The target is deoxyuridine 5'-triphosphate nucleotidohydrolase from Desulfobacterales.

Target sequence: MVLNQESIREYIKQTPPLVEGMNDPDTQIQPNGVDMTLDKIFSFKGTGQIDFSNQKRVLPQKNVLEFDSNGCLNLKPGAYAVTFKEIVNLPDHLMALGRPRSSLIRMGASIITAVWDAGYSGRSEALLTVQHSEGVCIFENARLLQLVFFQLTGKTEGYNGIYQGENLS

Starting minibinder sequence: GETPLDAAKKALRHAEAQGVTEPSSAKYLLNYHFFRYAERNGLEPESVEEEYDEQMQYVVDEFRRRQAAKAQ

The predicted pose of the binder on its target:
């Protein structure tokens, strides 16, 4: 089952709260999800490796991009890593999926995410793609991603990593 | 100062206060308290993976011991 706004607000009242660190909960809590806001944007450098066991896994380097004096990042077409300000705390019976806000899609950009596993606690990371040849301007604290929360059929041993970003364990 | 064991103890107290009966729920509470410990201390995930693994094993073992004691 997908959590509606009332259920999301109830989970946010719990300890640990489902989502914390929102600048404006009244705007960010949506009818059936939560809007996540931009923390940092990174460019990638170098190649990566990925294998079955993660024994050969090598992530490319990431370099943080700086907002200009107007609080904006003018992004050329390409692939970027993004982090979100909010902390997500998923109990062992909830998972989440993310989708870009329609405004990003309507300007030729998107967010690609992995799955938020049950038991995850941290600040999330995703891929931002800018496909429009004229680029996109993204401001500090922009709402970029909506999380949708799903109730599992029961409790599970889910997330087995310790930190921020997506875990492929 | 605050230690990784402090996060584990917080997780176990939290599990007791909430009446948690499943190991998966106790592991989630360690994830929550350990993340907050690391963030408060400016620690990166790679720098504390061994401590995290140790505290996870401790929490799981201690939680199961306490559950077994309650069943007697």

All structures and binding effects here are model predictions, not experimental findings.

Modeling suggests that, upon N31Y, the binder loses much of its affinity for the target. In the baseline, the best design so far, Asn31 in binder helix 2 hydrogen-bonds to the backbone of target Gly119. The variant has no reliable pose, perhaps because a bulky ring cannot reproduce this short polar contact.

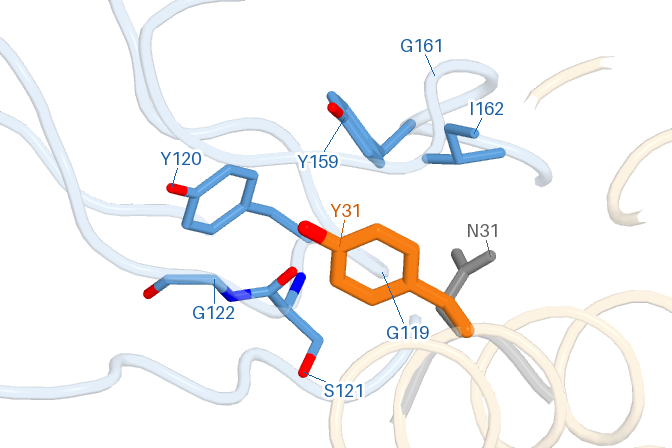
N31Y is overlaid on the baseline pose near Gly119 and Ser121, with the old side chain gray, the new one orange and target residues blue. Each close-up shows one of several predicted models, with close polar atoms joined by dashes; the text counts only contacts that most of the models share.

With R36A in place, the binder is predicted to fall far below the baseline. Arg36 in helix 2 forms a salt bridge with target Glu20, and the alanine variant cannot be placed with confidence. A methyl group offers the carboxylate nothing, so Glu20 probably needs a polar partner.

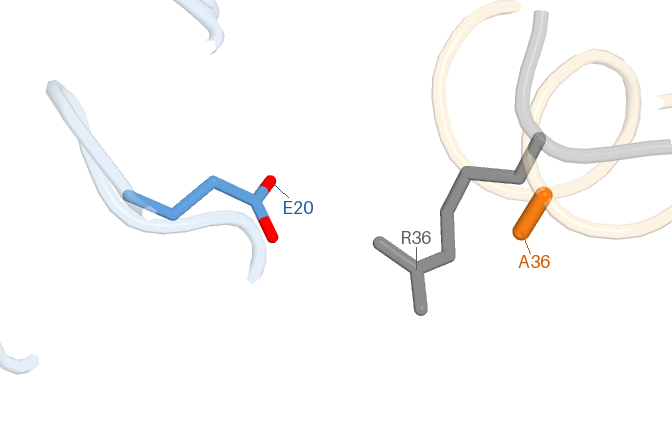
R36A is shown with target Glu20.

When introduced into this binder, L29Y severely impairs predicted binding. Leu29 in helix 2 rests against target Pro16, a nonpolar pairing. Tyrosine leaves the pose uncertain and may be too large for this space.

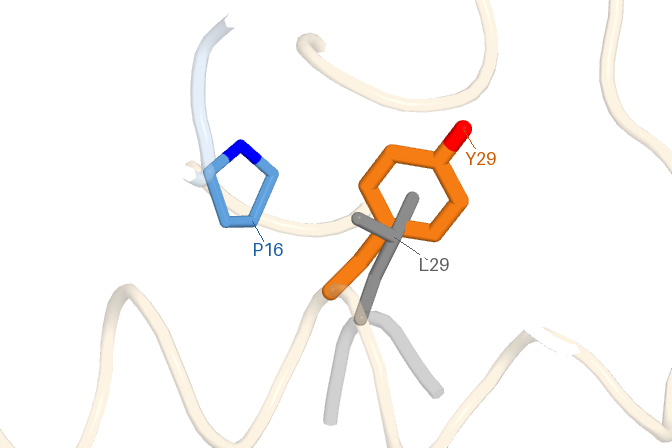
L29Y is shown with target Pro16.

N31L renders the binder far less potent in the model, with no dependable pose. Leucine is close to asparagine in size but cannot make its hydrogen bond to target Gly119. Taken with N31Y, this suggests that the amide matters, beyond simply fitting the space.

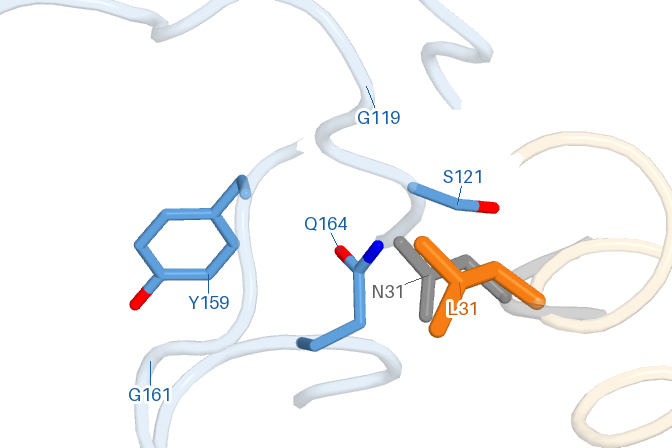
N31L is shown with target Gly119, Ser121 and Gln164.

The next step makes the substitution Y52R, and the predicted outcome is a decline in binding. Tyr52 in binder helix 3 has no persistent target contact, yet the arginine variant lacks a clear pose. The contacts do not explain the loss.

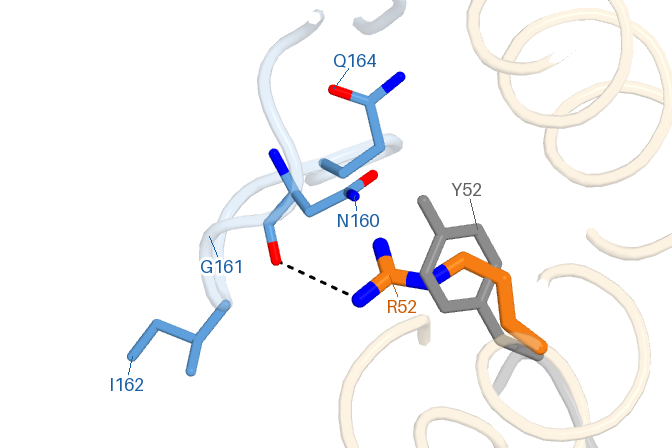
Y52R is shown with target Asn160, Ile162 and Gln164.

Upon Y28W, the complex is expected to form about as readily as before. Tyr28 in helix 2 lies against target Pro16, Asn89, Leu90, Pro91 and Gly119. Tryptophan keeps the prolines and glycine but gives up Asn89 and Leu90, while binder Glu22 loses touch with target Lys155. The larger ring seems tolerated without benefit, and the baseline keeps tyrosine.

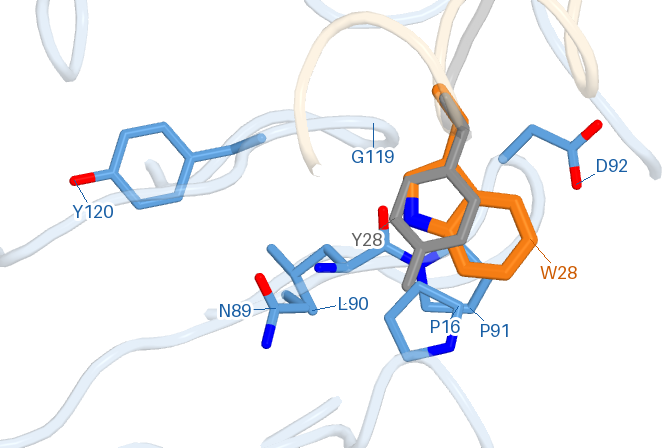
Y28W is shown with target Pro16, Asn89, Leu90, Pro91 and Gly119.

Modeling indicates that Y28E costs the binder much of its affinity. The ring's broad contact with the target patch around Pro16 and Pro91 gives way to an uncertain pose. Glutamate probably covers too little of this largely nonpolar surface and brings a charge that is costly to bury.

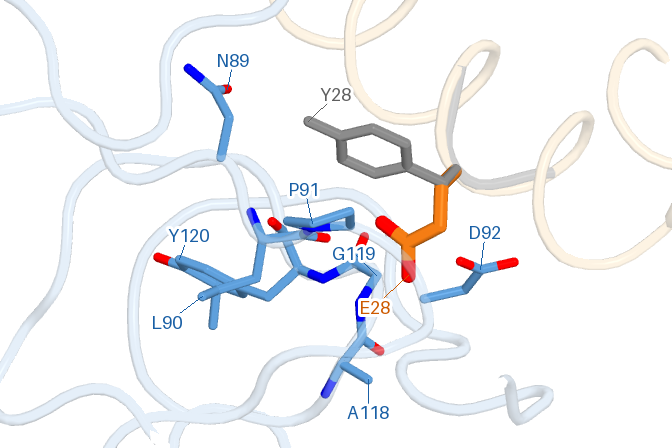
Y28E is overlaid on the baseline pose near target Leu90, Pro91 and Gly119.

With Y32L in place, the modeled binder greatly underperforms the baseline. Tyr32 in helix 2 packs against target Pro16 and Asn89, whereas the leucine variant has no trustworthy pose. Hydrophobicity alone appears insufficient, and the flat ring or its hydroxyl may be needed.

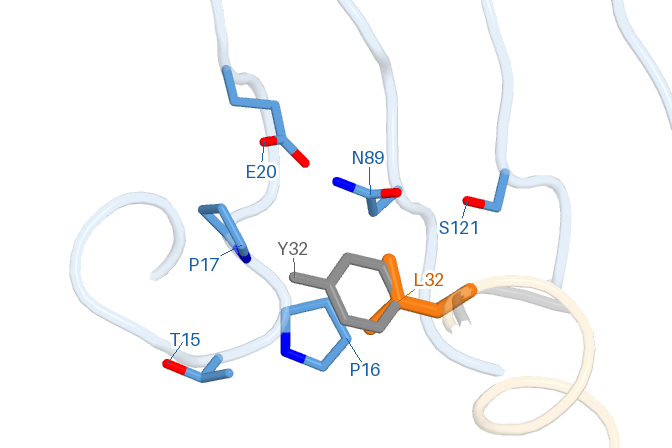
Y32L is overlaid on the baseline pose near target Pro16 and Asn89.

Introducing H14T sharply weakens predicted binding. His14 in binder helix 1 hydrogen-bonds to the backbone of target Thr15 and leans on Thr15 and Pro16. With threonine the pose becomes unreliable, possibly because this side chain, although polar, is too short to do both jobs.

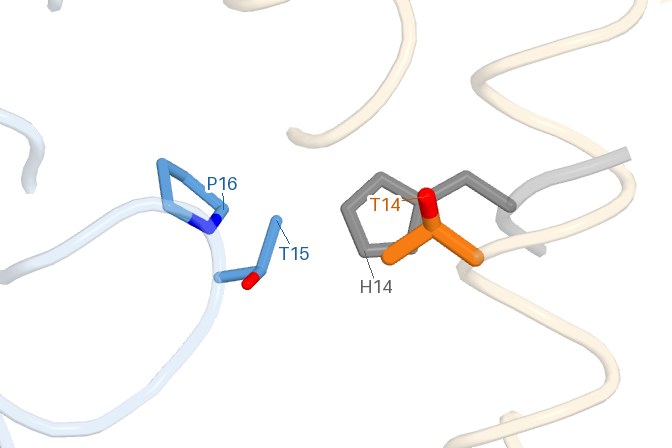
H14T is shown with target Thr15 and Pro16.

A38R renders the binder more potent at binding the target in the model. Ala38 in helix 2 has no lasting target contact, but arginine reaches target Glu166 and forms a salt bridge. Binder Glu39 also gains packing against target Arg123. The new charge pair plausibly accounts for the gain, and A38R enters the baseline.

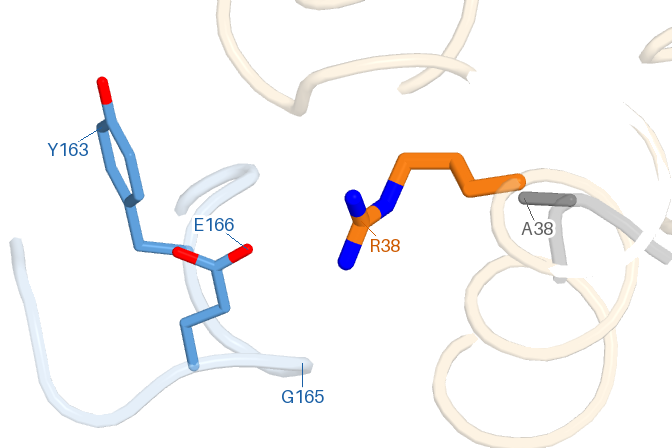
A38R is shown with target Tyr163, Gly165 and Glu166.

The binder next receives F35N, and the predicted result is a steep decline. Phe35 in helix 2 covers target Ile87, Ser121, Gly122 and Gly165, while the asparagine variant cannot be positioned reliably. Glycines leave the backbone exposed to a flat ring, and a small amide probably cannot replace that packing.

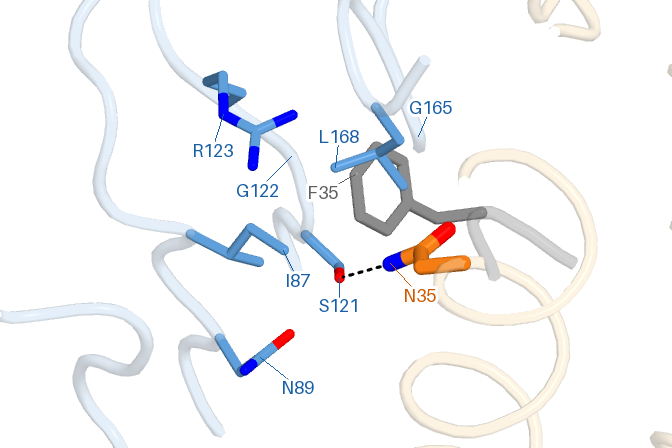
F35N is shown with target Ile87, Ser121, Gly122 and Gly165.

Upon Y28F, the complex is predicted to form more readily. Phenylalanine touches the same target residues as tyrosine (Pro16, Asn89, Leu90, Pro91 and Gly119), and binder Asn31 loses a contact with target Gln164. These contacts do not explain the gain, although removing a hydroxyl that has no evident partner may make the ring easier to bury. Y28F joins A38R in the baseline.

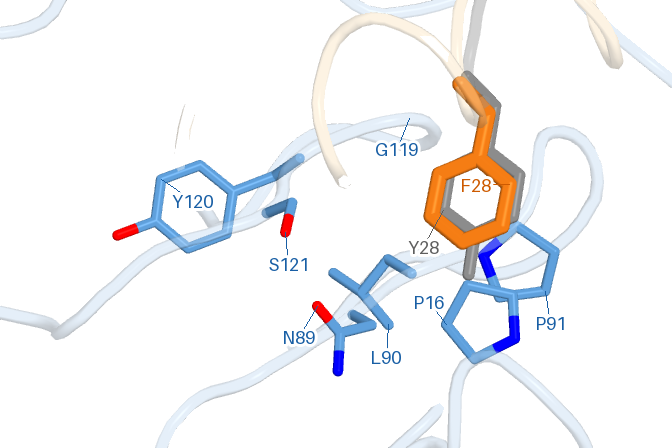
Y28F is shown with target Pro16, Asn89, Leu90, Pro91 and Gly119.

Modeling points to a large loss of affinity upon Y32E. The tyrosine's packing against target Pro16 and Asn89 is replaced by an ill-defined pose. Repulsion from nearby target Glu20 may contribute, but uncharged leucine also fares badly, so loss of the aromatic side chain is the likelier common cause.

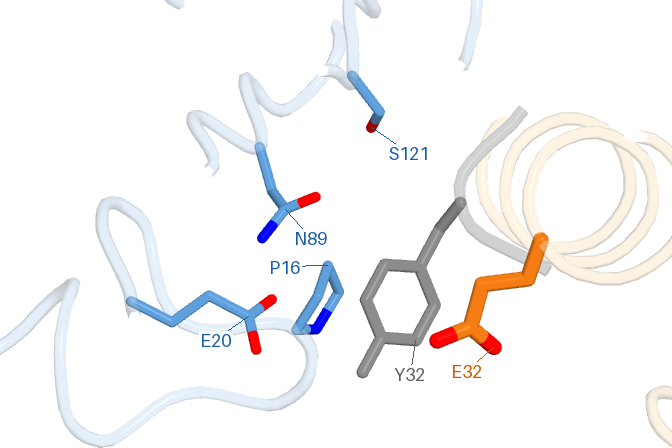
Y32E is shown with target Pro16, Glu20 and Asn89.

With S25R in place, the binder appears to match the baseline in predicted binding. Ser25 in helix 2 hydrogen-bonds to target Asp92 through both backbone and side chain. Arginine keeps only the backbone bond and forms no salt bridge, while binder Glu22 loses its contact with target Lys155. The serine hydroxyl seems dispensable, but the baseline is unchanged.

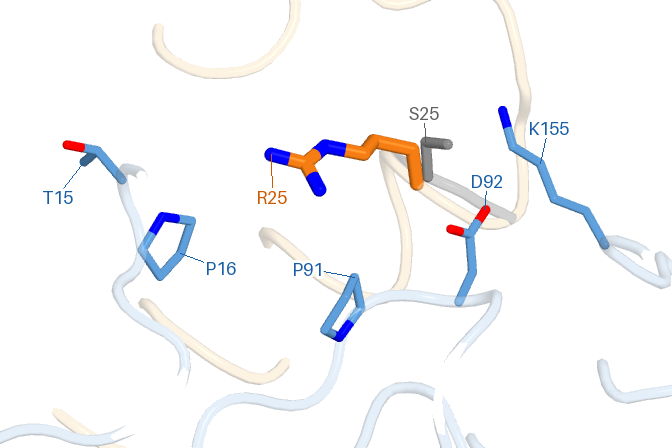
S25R is shown with target Asp92 and Lys155.

When introduced into this binder, R36H improves predicted binding. The salt bridge to target Glu20 becomes a hydrogen bond from histidine. The backbone of binder Tyr32 gains a hydrogen bond to target Ser121, while binder Glu39 loses its packing against target Arg123. Considered with R36A, this suggests that Glu20 needs a polar partner but not necessarily a charged one, and the shorter side chain may let helix 2 settle better. R36H is carried forward.

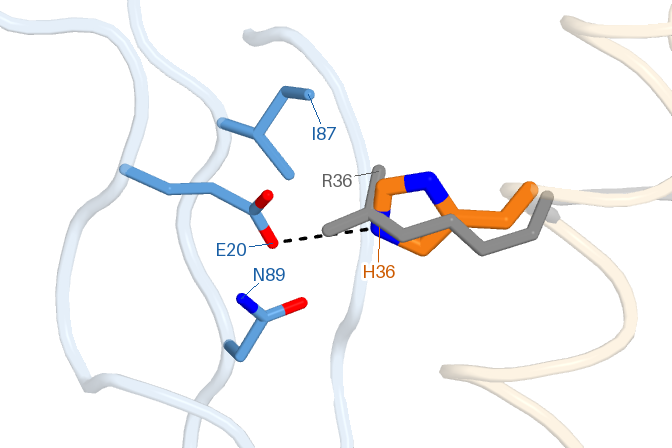
R36H is shown with target Glu20, Ile87 and Asn89.

K10R leaves the binder's predicted potency about the same. Neither side chain at this helix 1 position steadily touches the target, which fits the neutral result. Elsewhere, binder Glu49 and Tyr52 pick up contacts with target Ile162 and Asn160, respectively, while binder Ser24 loses target Glu157 and the Tyr32 backbone bond disappears. The baseline retains lysine.

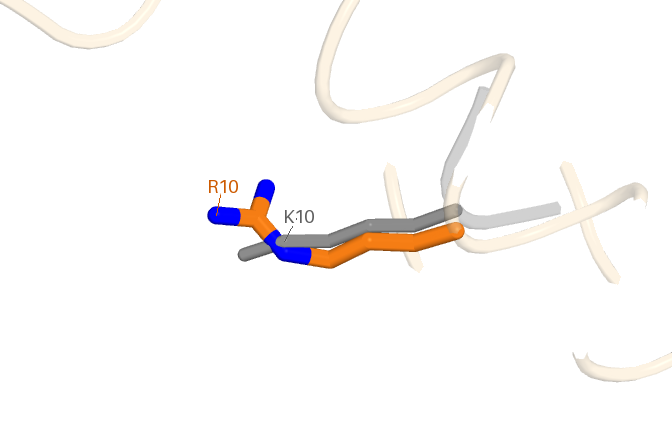
K10R is shown with no target residue close enough to draw.

The substitution F28W is made, and the computed outcome is a decline in binding. Tryptophan keeps target Pro16, Pro91 and Gly119 and adds Asp92, but again gives up Asn89 and Leu90, and binder Glu22 loses target Lys155. This agrees with the earlier steps, in which tryptophan only matches tyrosine and phenylalanine surpasses it. The smaller, nonpolar ring appears to fit best and is kept.

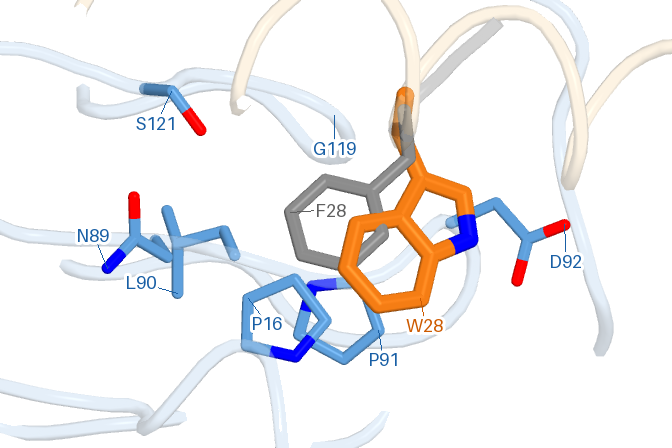
F28W is shown with target Pro16, Asn89, Leu90, Pro91 and Asp92.

The best design overall carries Y28F+R36H+A38R. It is predicted to bind far better than the starting design, and its interface is modeled with confidence.

Final sequence: GETPLDAAKKALRHAEAQGVTEPSSAKFLLNYHFFHYRERNGLEPESVEEEYDEQMQYVVDEFRRRQAAKAQ

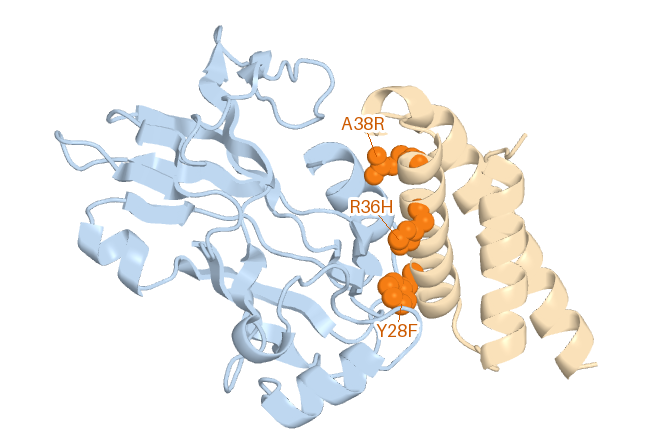
The final complex has the target in pale blue, the binder in pale orange and the Y28F+R36H+A38R side chains as orange spheres.

The predictions favor an interface carried by binder helix 2, with aromatic rings at its center. These are phenylalanine at 28 on the target's Pro16 and Pro91 patch, tyrosine at 32 against Pro16 and Asn89, and phenylalanine at 35 over Ile87 and Gly122. Leucine at 29 and, from helix 1, histidine at 14 add to the packing around target Pro16. Around this core, the preferred polar partners are binder Asn31 for the target Gly119 backbone, His36 for target Glu20 and Arg38 for target Glu166.

The predictions disfavor replacing the central rings with the acidic, small polar or aliphatic residues tried, and they rank tryptophan below phenylalanine at 28. They also argue against tyrosine at 29, tyrosine or leucine at 31, shortening position 14 to threonine or 36 to alanine, and arginine at 52. Arginine is tolerated at 10 and 25, but the added positive charge that improves modeled binding is the one at 38, where it pairs with a target carboxylate.